# Mutating a minibinder against a Methylocystis extensin family protein

The target is an extensin family protein from an unclassified Methylocystis.

Target sequence: MANLRAAGVAFEPAQAPAGALDGCAIEAPVRLASVTVGIRRVALNAKPLLGCAFALQFSDYVKNLLAPLGAGTMGASLVAIDTGPGYECRGRNHDNGAKLSAHAKGLALDVGAFVFSDGRKIAVDAQPDAQSTAYVRGLRTAACGWFTTVLGPGSDLYHASHLHFDIERHGSNGGYRICQ

Starting binder: NKKEFYKVLNNLPDDEERKFVVIAIAIAYNNGKDVDKIVDFLVQKVPISKKDVIILIKFFFKVLKESQQ

All structures and binding changes here are computer predictions, not laboratory measurements.

## Trial 1

Q: What happens with histidine in place of the binder's Asn10 and leucine in place of Phe60?

A: Predicted binding diminishes sharply. Originally, Asn10 in helix 1 meets target Arg177, while Phe60 in helix 4 covers target Gly138, Thr141 and Ala142. The variant cannot be placed reliably, so its contacts offer no explanation.

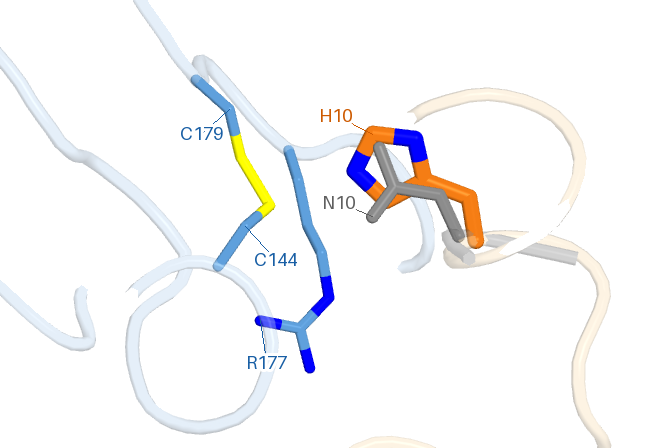
Histidine (orange) in place of Asn10 (gray), with target Cys144, Arg177 and Cys179 in blue. Each close-up shows one of several predicted models, with close polar atoms joined by dashes; a bond that most other predictions lack is treated as absent in the text.

## Trial 2

Q: How about glutamate in place of Arg18 and leucine in place of Ser67?

A: This is expected to hurt badly. Arg18 in helix 2 lies against target Gly145 and Arg177, and Ser67 in helix 4 against target Thr133 and Ala134. Glutamate could in principle relieve repulsion between the arginines, yet no convincing complex emerges.

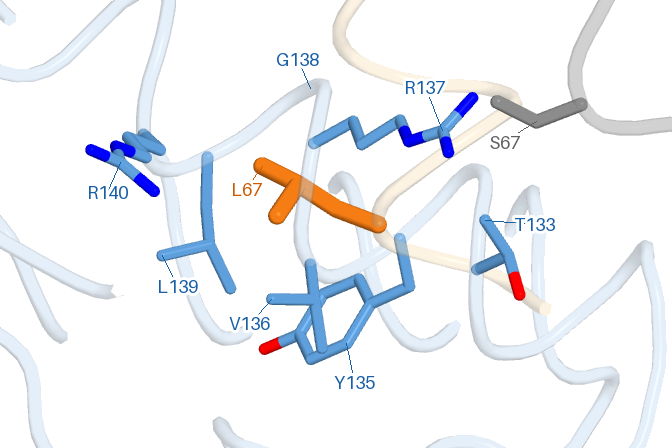
Leucine in place of Ser67, overlaid on the parent's pose near target Thr133 and Arg137.

## Trial 3

Q: What do tyrosine in place of Phe60 and lysine in place of Ser67 do?

A: Predicted binding is essentially unchanged, so the starting design remains the parent. Tyrosine preserves the ring's packing and adds a hydrogen bond to the backbone of target Gly138. Lysine only grazes target Ala130, and binder Gln68 leaves target Ala134. Gain and loss may cancel.

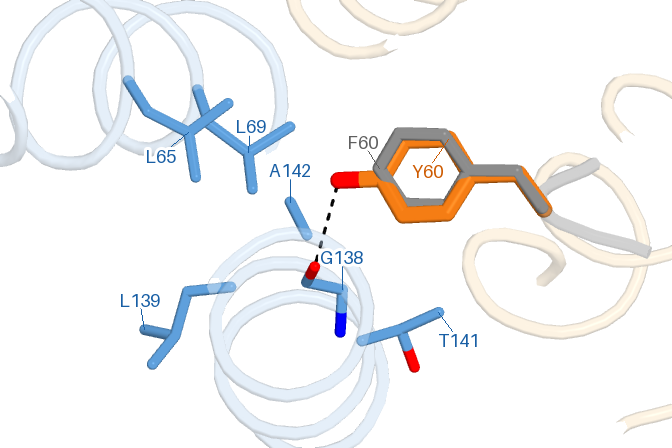
Tyrosine in place of Phe60, with target Gly138, Thr141 and Ala142.

## Trial 4

Q: What if helix 1 has alanine in place of Lys2 and asparagine in place of Tyr6?

A: Binding is predicted to diminish greatly. Lys2 has little contact to lose, but Tyr6 hydrogen-bonds to the target's Thr141 backbone and covers its Cys144 and Cys179. The shorter asparagine retains only the Cys179 contact, making it the likelier cause.

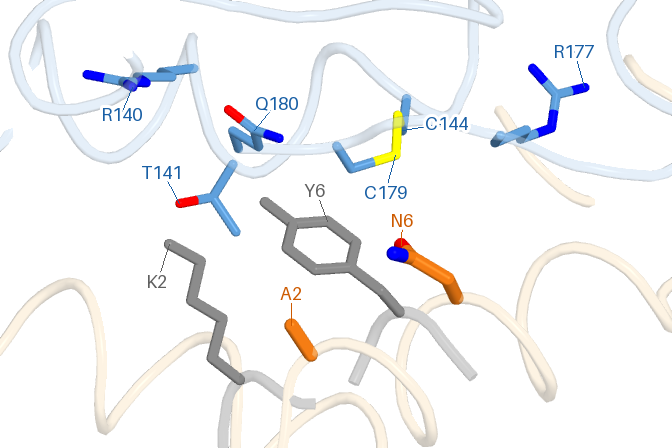
Asparagine in place of Tyr6 and alanine in place of Lys2, with target Thr141, Cys144 and Cys179.

## Trial 5

Q: And methionine in place of Arg18, with leucine in place of Phe59?

A: The pair is expected to hurt severely. It removes a positive charge beside target Arg177 and a helix 4 ring resting on target Thr141. The resulting pose is too uncertain to show which matters.

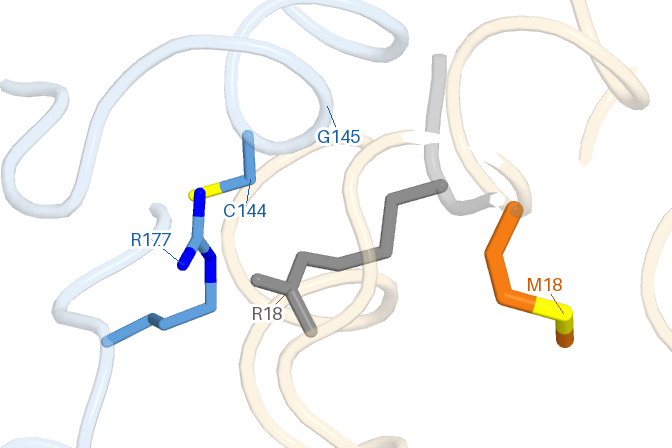
Methionine in place of Arg18, overlaid on the parent's pose near target Gly145 and Arg177.

## Trial 6

Q: How does helix 2 fare with methionine in place of Val22 and serine in place of Ala26?

A: These mutations are predicted to boost binding, and both join the parent. Methionine touches target Ala142 and Trp146, as valine does, while serine only brushes target Leu65. The flexible methionine may fit this hydrophobic patch better, though no new contact explains the gain.

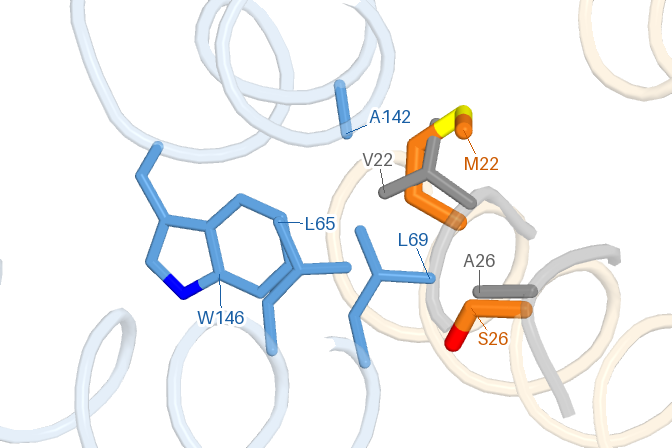
Methionine in place of Val22 and serine in place of Ala26, with target Leu65, Ala142 and Trp146.

## Trial 7

Q: What follows from glycine in place of Arg18 and tryptophan in place of Met22?

A: Modelled binding diminishes steeply, leaving no dependable pose. Glycine removes the side chain lying along target Arg177 and may loosen helix 2, while tryptophan may crowd target Ala142 and Trp146.

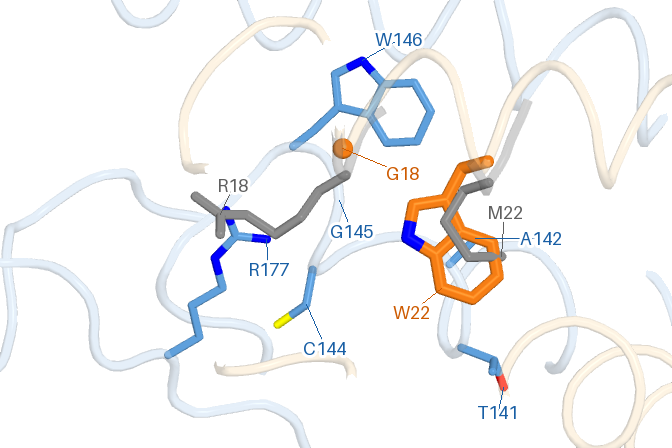
Tryptophan in place of Met22 and glycine in place of Arg18, with target Ala142, Trp146 and Arg177.

## Trial 8

Q: What about arginine in place of Asp15 and alanine in place of Gln68?

A: This is expected to help, and both mutations carry forward. Position 15 in helix 2 trades a salt bridge with target Arg177 for a hydrogen bond to target Gln57 and packing against target Trp146. Alanine loosens contact with target Ala134. Relative to the parent, binder Asn10 gains a backbone hydrogen bond to target Arg177, and binder Lys19 a salt bridge to target Asp60, so the benefit may be distributed.

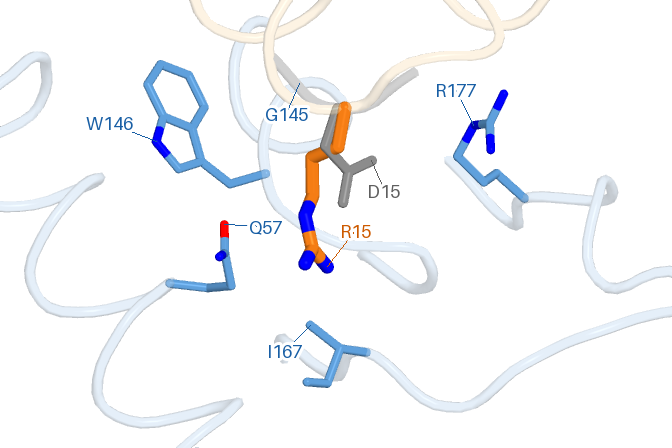
Arginine in place of Asp15, with target Gln57, Trp146 and Arg177.

## Trial 9

Q: How do isoleucine in place of Tyr6 and threonine in place of Asn10 compare?

A: They are predicted to diminish binding greatly. The new residues still touch target Cys179 and Arg177, but the hydrogen bonds to target Thr141 and Arg177 disappear. Both also branch near the backbone, which may suit helix 1 poorly.

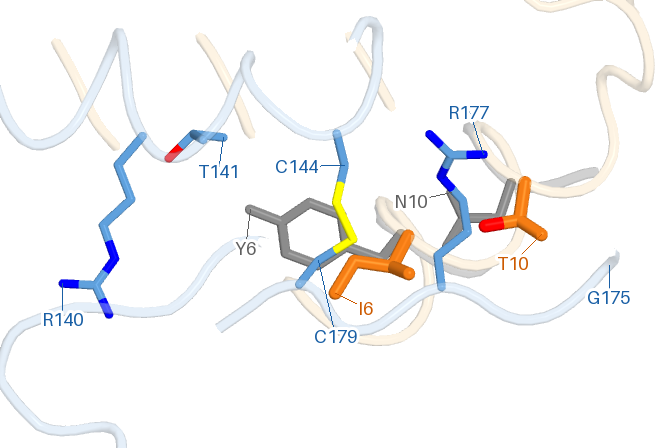
Isoleucine in place of Tyr6 and threonine in place of Asn10, with target Thr141, Arg177 and Cys179.

## Trial 10

Q: What comes of glutamine in place of Phe5 and alanine in place of Ser67?

A: Expected binding suffers heavily. Alanine preserves serine's packing, while glutamine exchanges ring contact with target Thr141 for a hydrogen bond to its backbone. Binder Tyr6 and Asn10 lose their hydrogen bonds, suggesting that Phe5 helps seat helix 1.

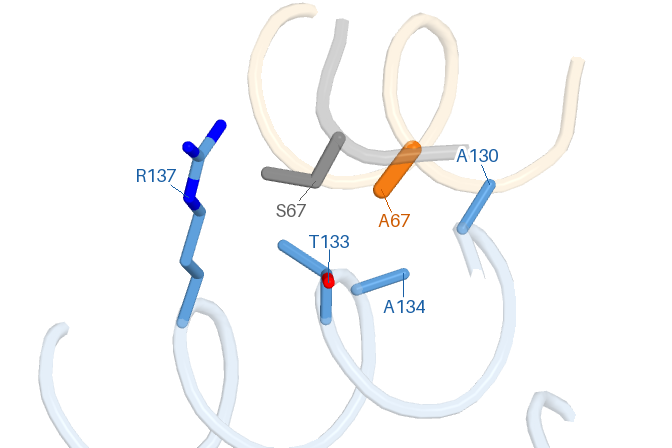
Alanine in place of Ser67, with target Thr133, Ala134 and Arg137.

## Trial 11

Q: What happens with tryptophan in place of both Leu9 and Ser67, plus asparagine in place of Lys19?

A: The trio is expected to hurt badly, and its placement is uncertain. Bulky rings may not fit where Leu9 meets target Cys144 or Ser67 meets target Thr133. Neutral asparagine also cannot reproduce lysine's salt bridge to target Asp60.

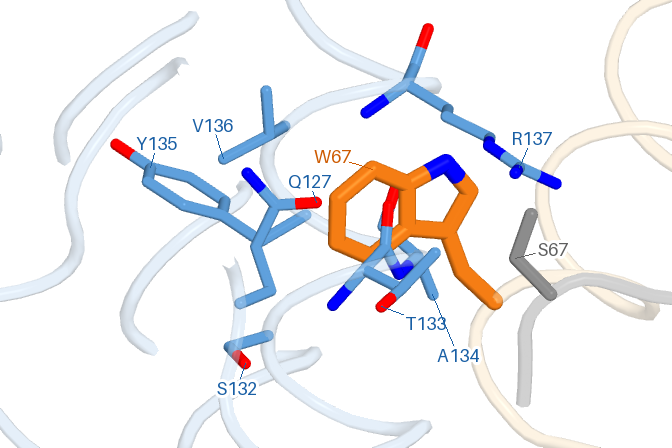
Tryptophan in place of Ser67, overlaid on the parent's pose near target Thr133, Ala134 and Arg137.

## Trial 12

Q: And tyrosine in place of Ile23, with lysine in place of Gln69?

A: Binding is predicted to diminish. In helix 2, tyrosine keeps isoleucine's contact with target Asn64 but loses target Trp146, and binder Arg15 loses its hydrogen bond to target Gln57. The terminal residue skims target Ala130 either way, so tyrosine seems the likelier cause.

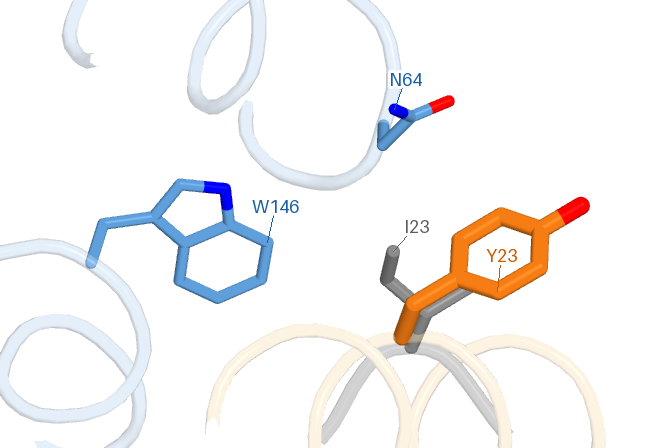
Tyrosine in place of Ile23, with target Asn64 and Trp146.

## Trial 13

Q: What do tryptophan in place of loop residue Leu12 and leucine in place of Ala68 do?

A: They are expected to hurt greatly. Tryptophan adds a backbone hydrogen bond to target Arg177, and leucine reaches target Gln131 and Ala134. However, binder Tyr6 and Asn10 each lose a hydrogen bond, and Leu9 leaves target Cys144. Disturbing helix 1 apparently outweighs the additions.

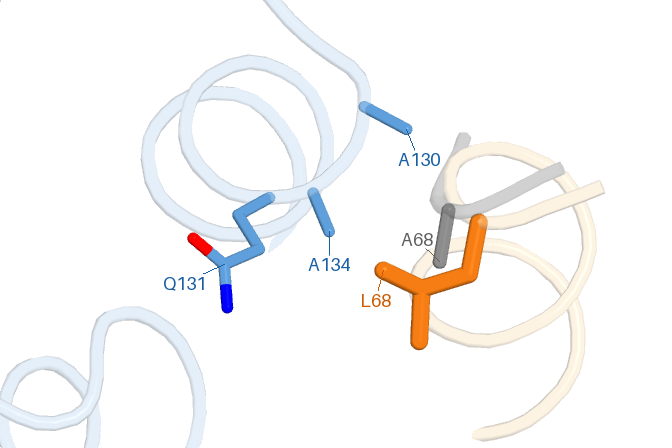
Leucine in place of Ala68, with target Ala130, Gln131 and Ala134.

## Trial 14

Q: How about isoleucine in place of both Lys19 and Leu64, plus leucine in place of Ala68?

A: Predicted binding diminishes sharply. Ile19 still touches target Trp146 but forfeits the bonds to target Gln57 and Asp60, a plausible cost of burying polar groups without partners. In helix 4, Ile64 loses target Ala134, while Leu68 rests against it.

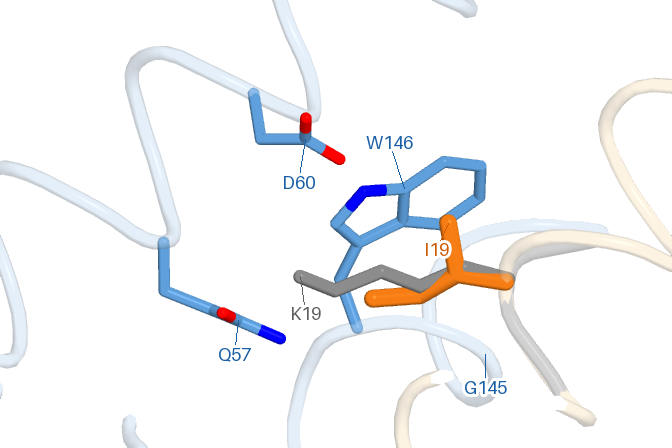
Isoleucine in place of Lys19, with target Gln57, Asp60 and Trp146.

## Trial 15

Q: What results from lysine in place of Asp14, valine in place of Asn30 and alanine in place of Val53?

A: The combination is predicted to boost binding and becomes the parent. In helix 2, Val30 gives up a hydrogen bond to the backbone of target Pro68 and settles against target Leu69 and Gly72. That nonpolar match may explain the gain, although the other two mutations, which make no consistent contact, could act indirectly.

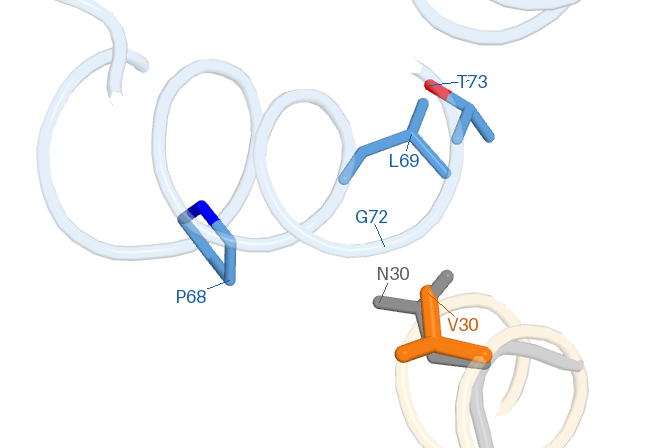
Valine in place of Asn30, with target Pro68, Leu69 and Gly72.

## Trial 16

Q: What about aspartate in place of Tyr29 and methionine in place of Phe59?

A: This is expected to hurt severely, and no trustworthy pose remains. Tyr29 in helix 2 only grazes target Thr73, whereas Phe59 leans on target Thr141. As in trial 5, losing the Phe59 ring may matter, but neither trial isolates it.

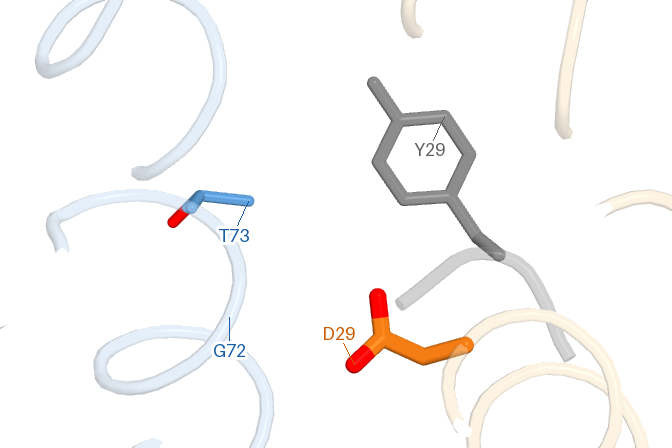
Aspartate in place of Tyr29, overlaid on the parent's pose near target Gly72 and Thr73.

## Trial 17

Q: How do tryptophan in place of Tyr6, asparagine in place of Ser26 and glutamate in place of Ala68 fare?

A: Computed binding diminishes greatly. Tryptophan keeps the hydrogen bond to target Thr141 but exchanges target Cys144 for Gln180. Asparagine presses closer to target Leu65 and Leu69, perhaps an awkward setting for a polar amide, and glutamate finds no lasting partner.

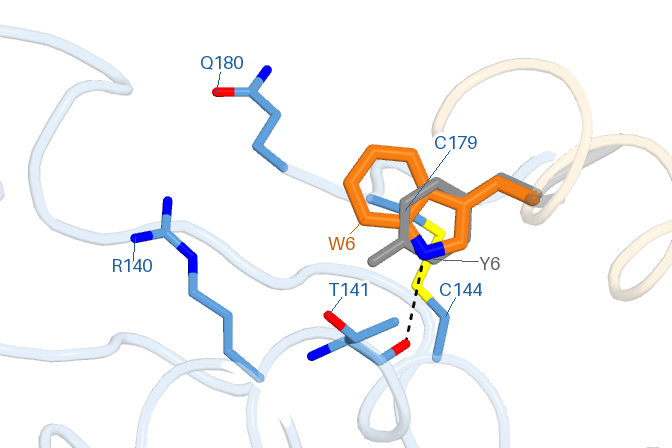
Tryptophan in place of Tyr6, with target Thr141, Cys144, Cys179 and Gln180.

## What this target wants

The best design comes from trial 15 and is predicted to bind far better than the start. It carries Lys14, Arg15, Met22, Ser26, Val30, Ala53 and Ala68.

Final binder: NKKEFYKVLNNLPKREERKFVMIAISIAYVNGKDVDKIVDFLVQKVPISKKDAIILIKFFFKVLKESAQ

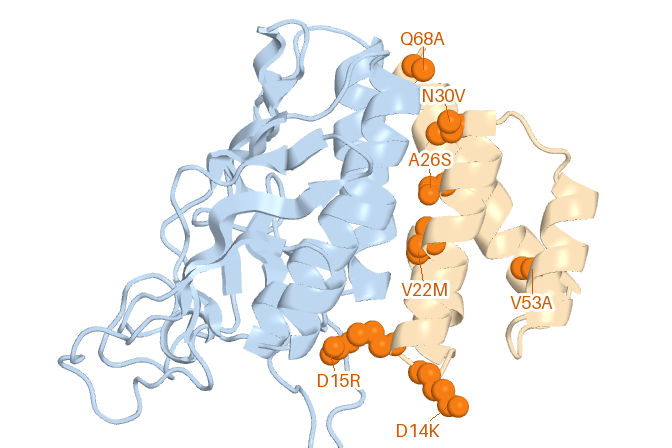
The final complex, with the target pale blue, the binder pale orange and mutated side chains as orange spheres.

In helix 1, the predictions favor Phe5, Tyr6 and Leu9 covering the target's Thr141, Cys144 and Cys179 patch, with hydrogen bonds from Tyr6 to target Thr141 and from Asn10 to target Arg177.

In helix 2, they favor long, positive side chains at 15 and 19 near target Gln57 and Asp60, and retaining Arg18 despite the like charge nearby. Nonaromatic hydrophobic residues suit positions 22 and 23 at target Trp146, and position 30 at target Leu69.

In helix 4, they favor aromatic rings at 59 and 60 against target Thr141, aliphatic residues at 63 and 64, and a small serine at 67, which in the final design hydrogen-bonds to target Arg137.

Designs that add tryptophan, strip charge from positions 18 or 19, or disrupt the hydrogen bonds of helix 1 are all predicted to bind worse. Because every trial combines mutations, these preferences for individual positions remain inferences.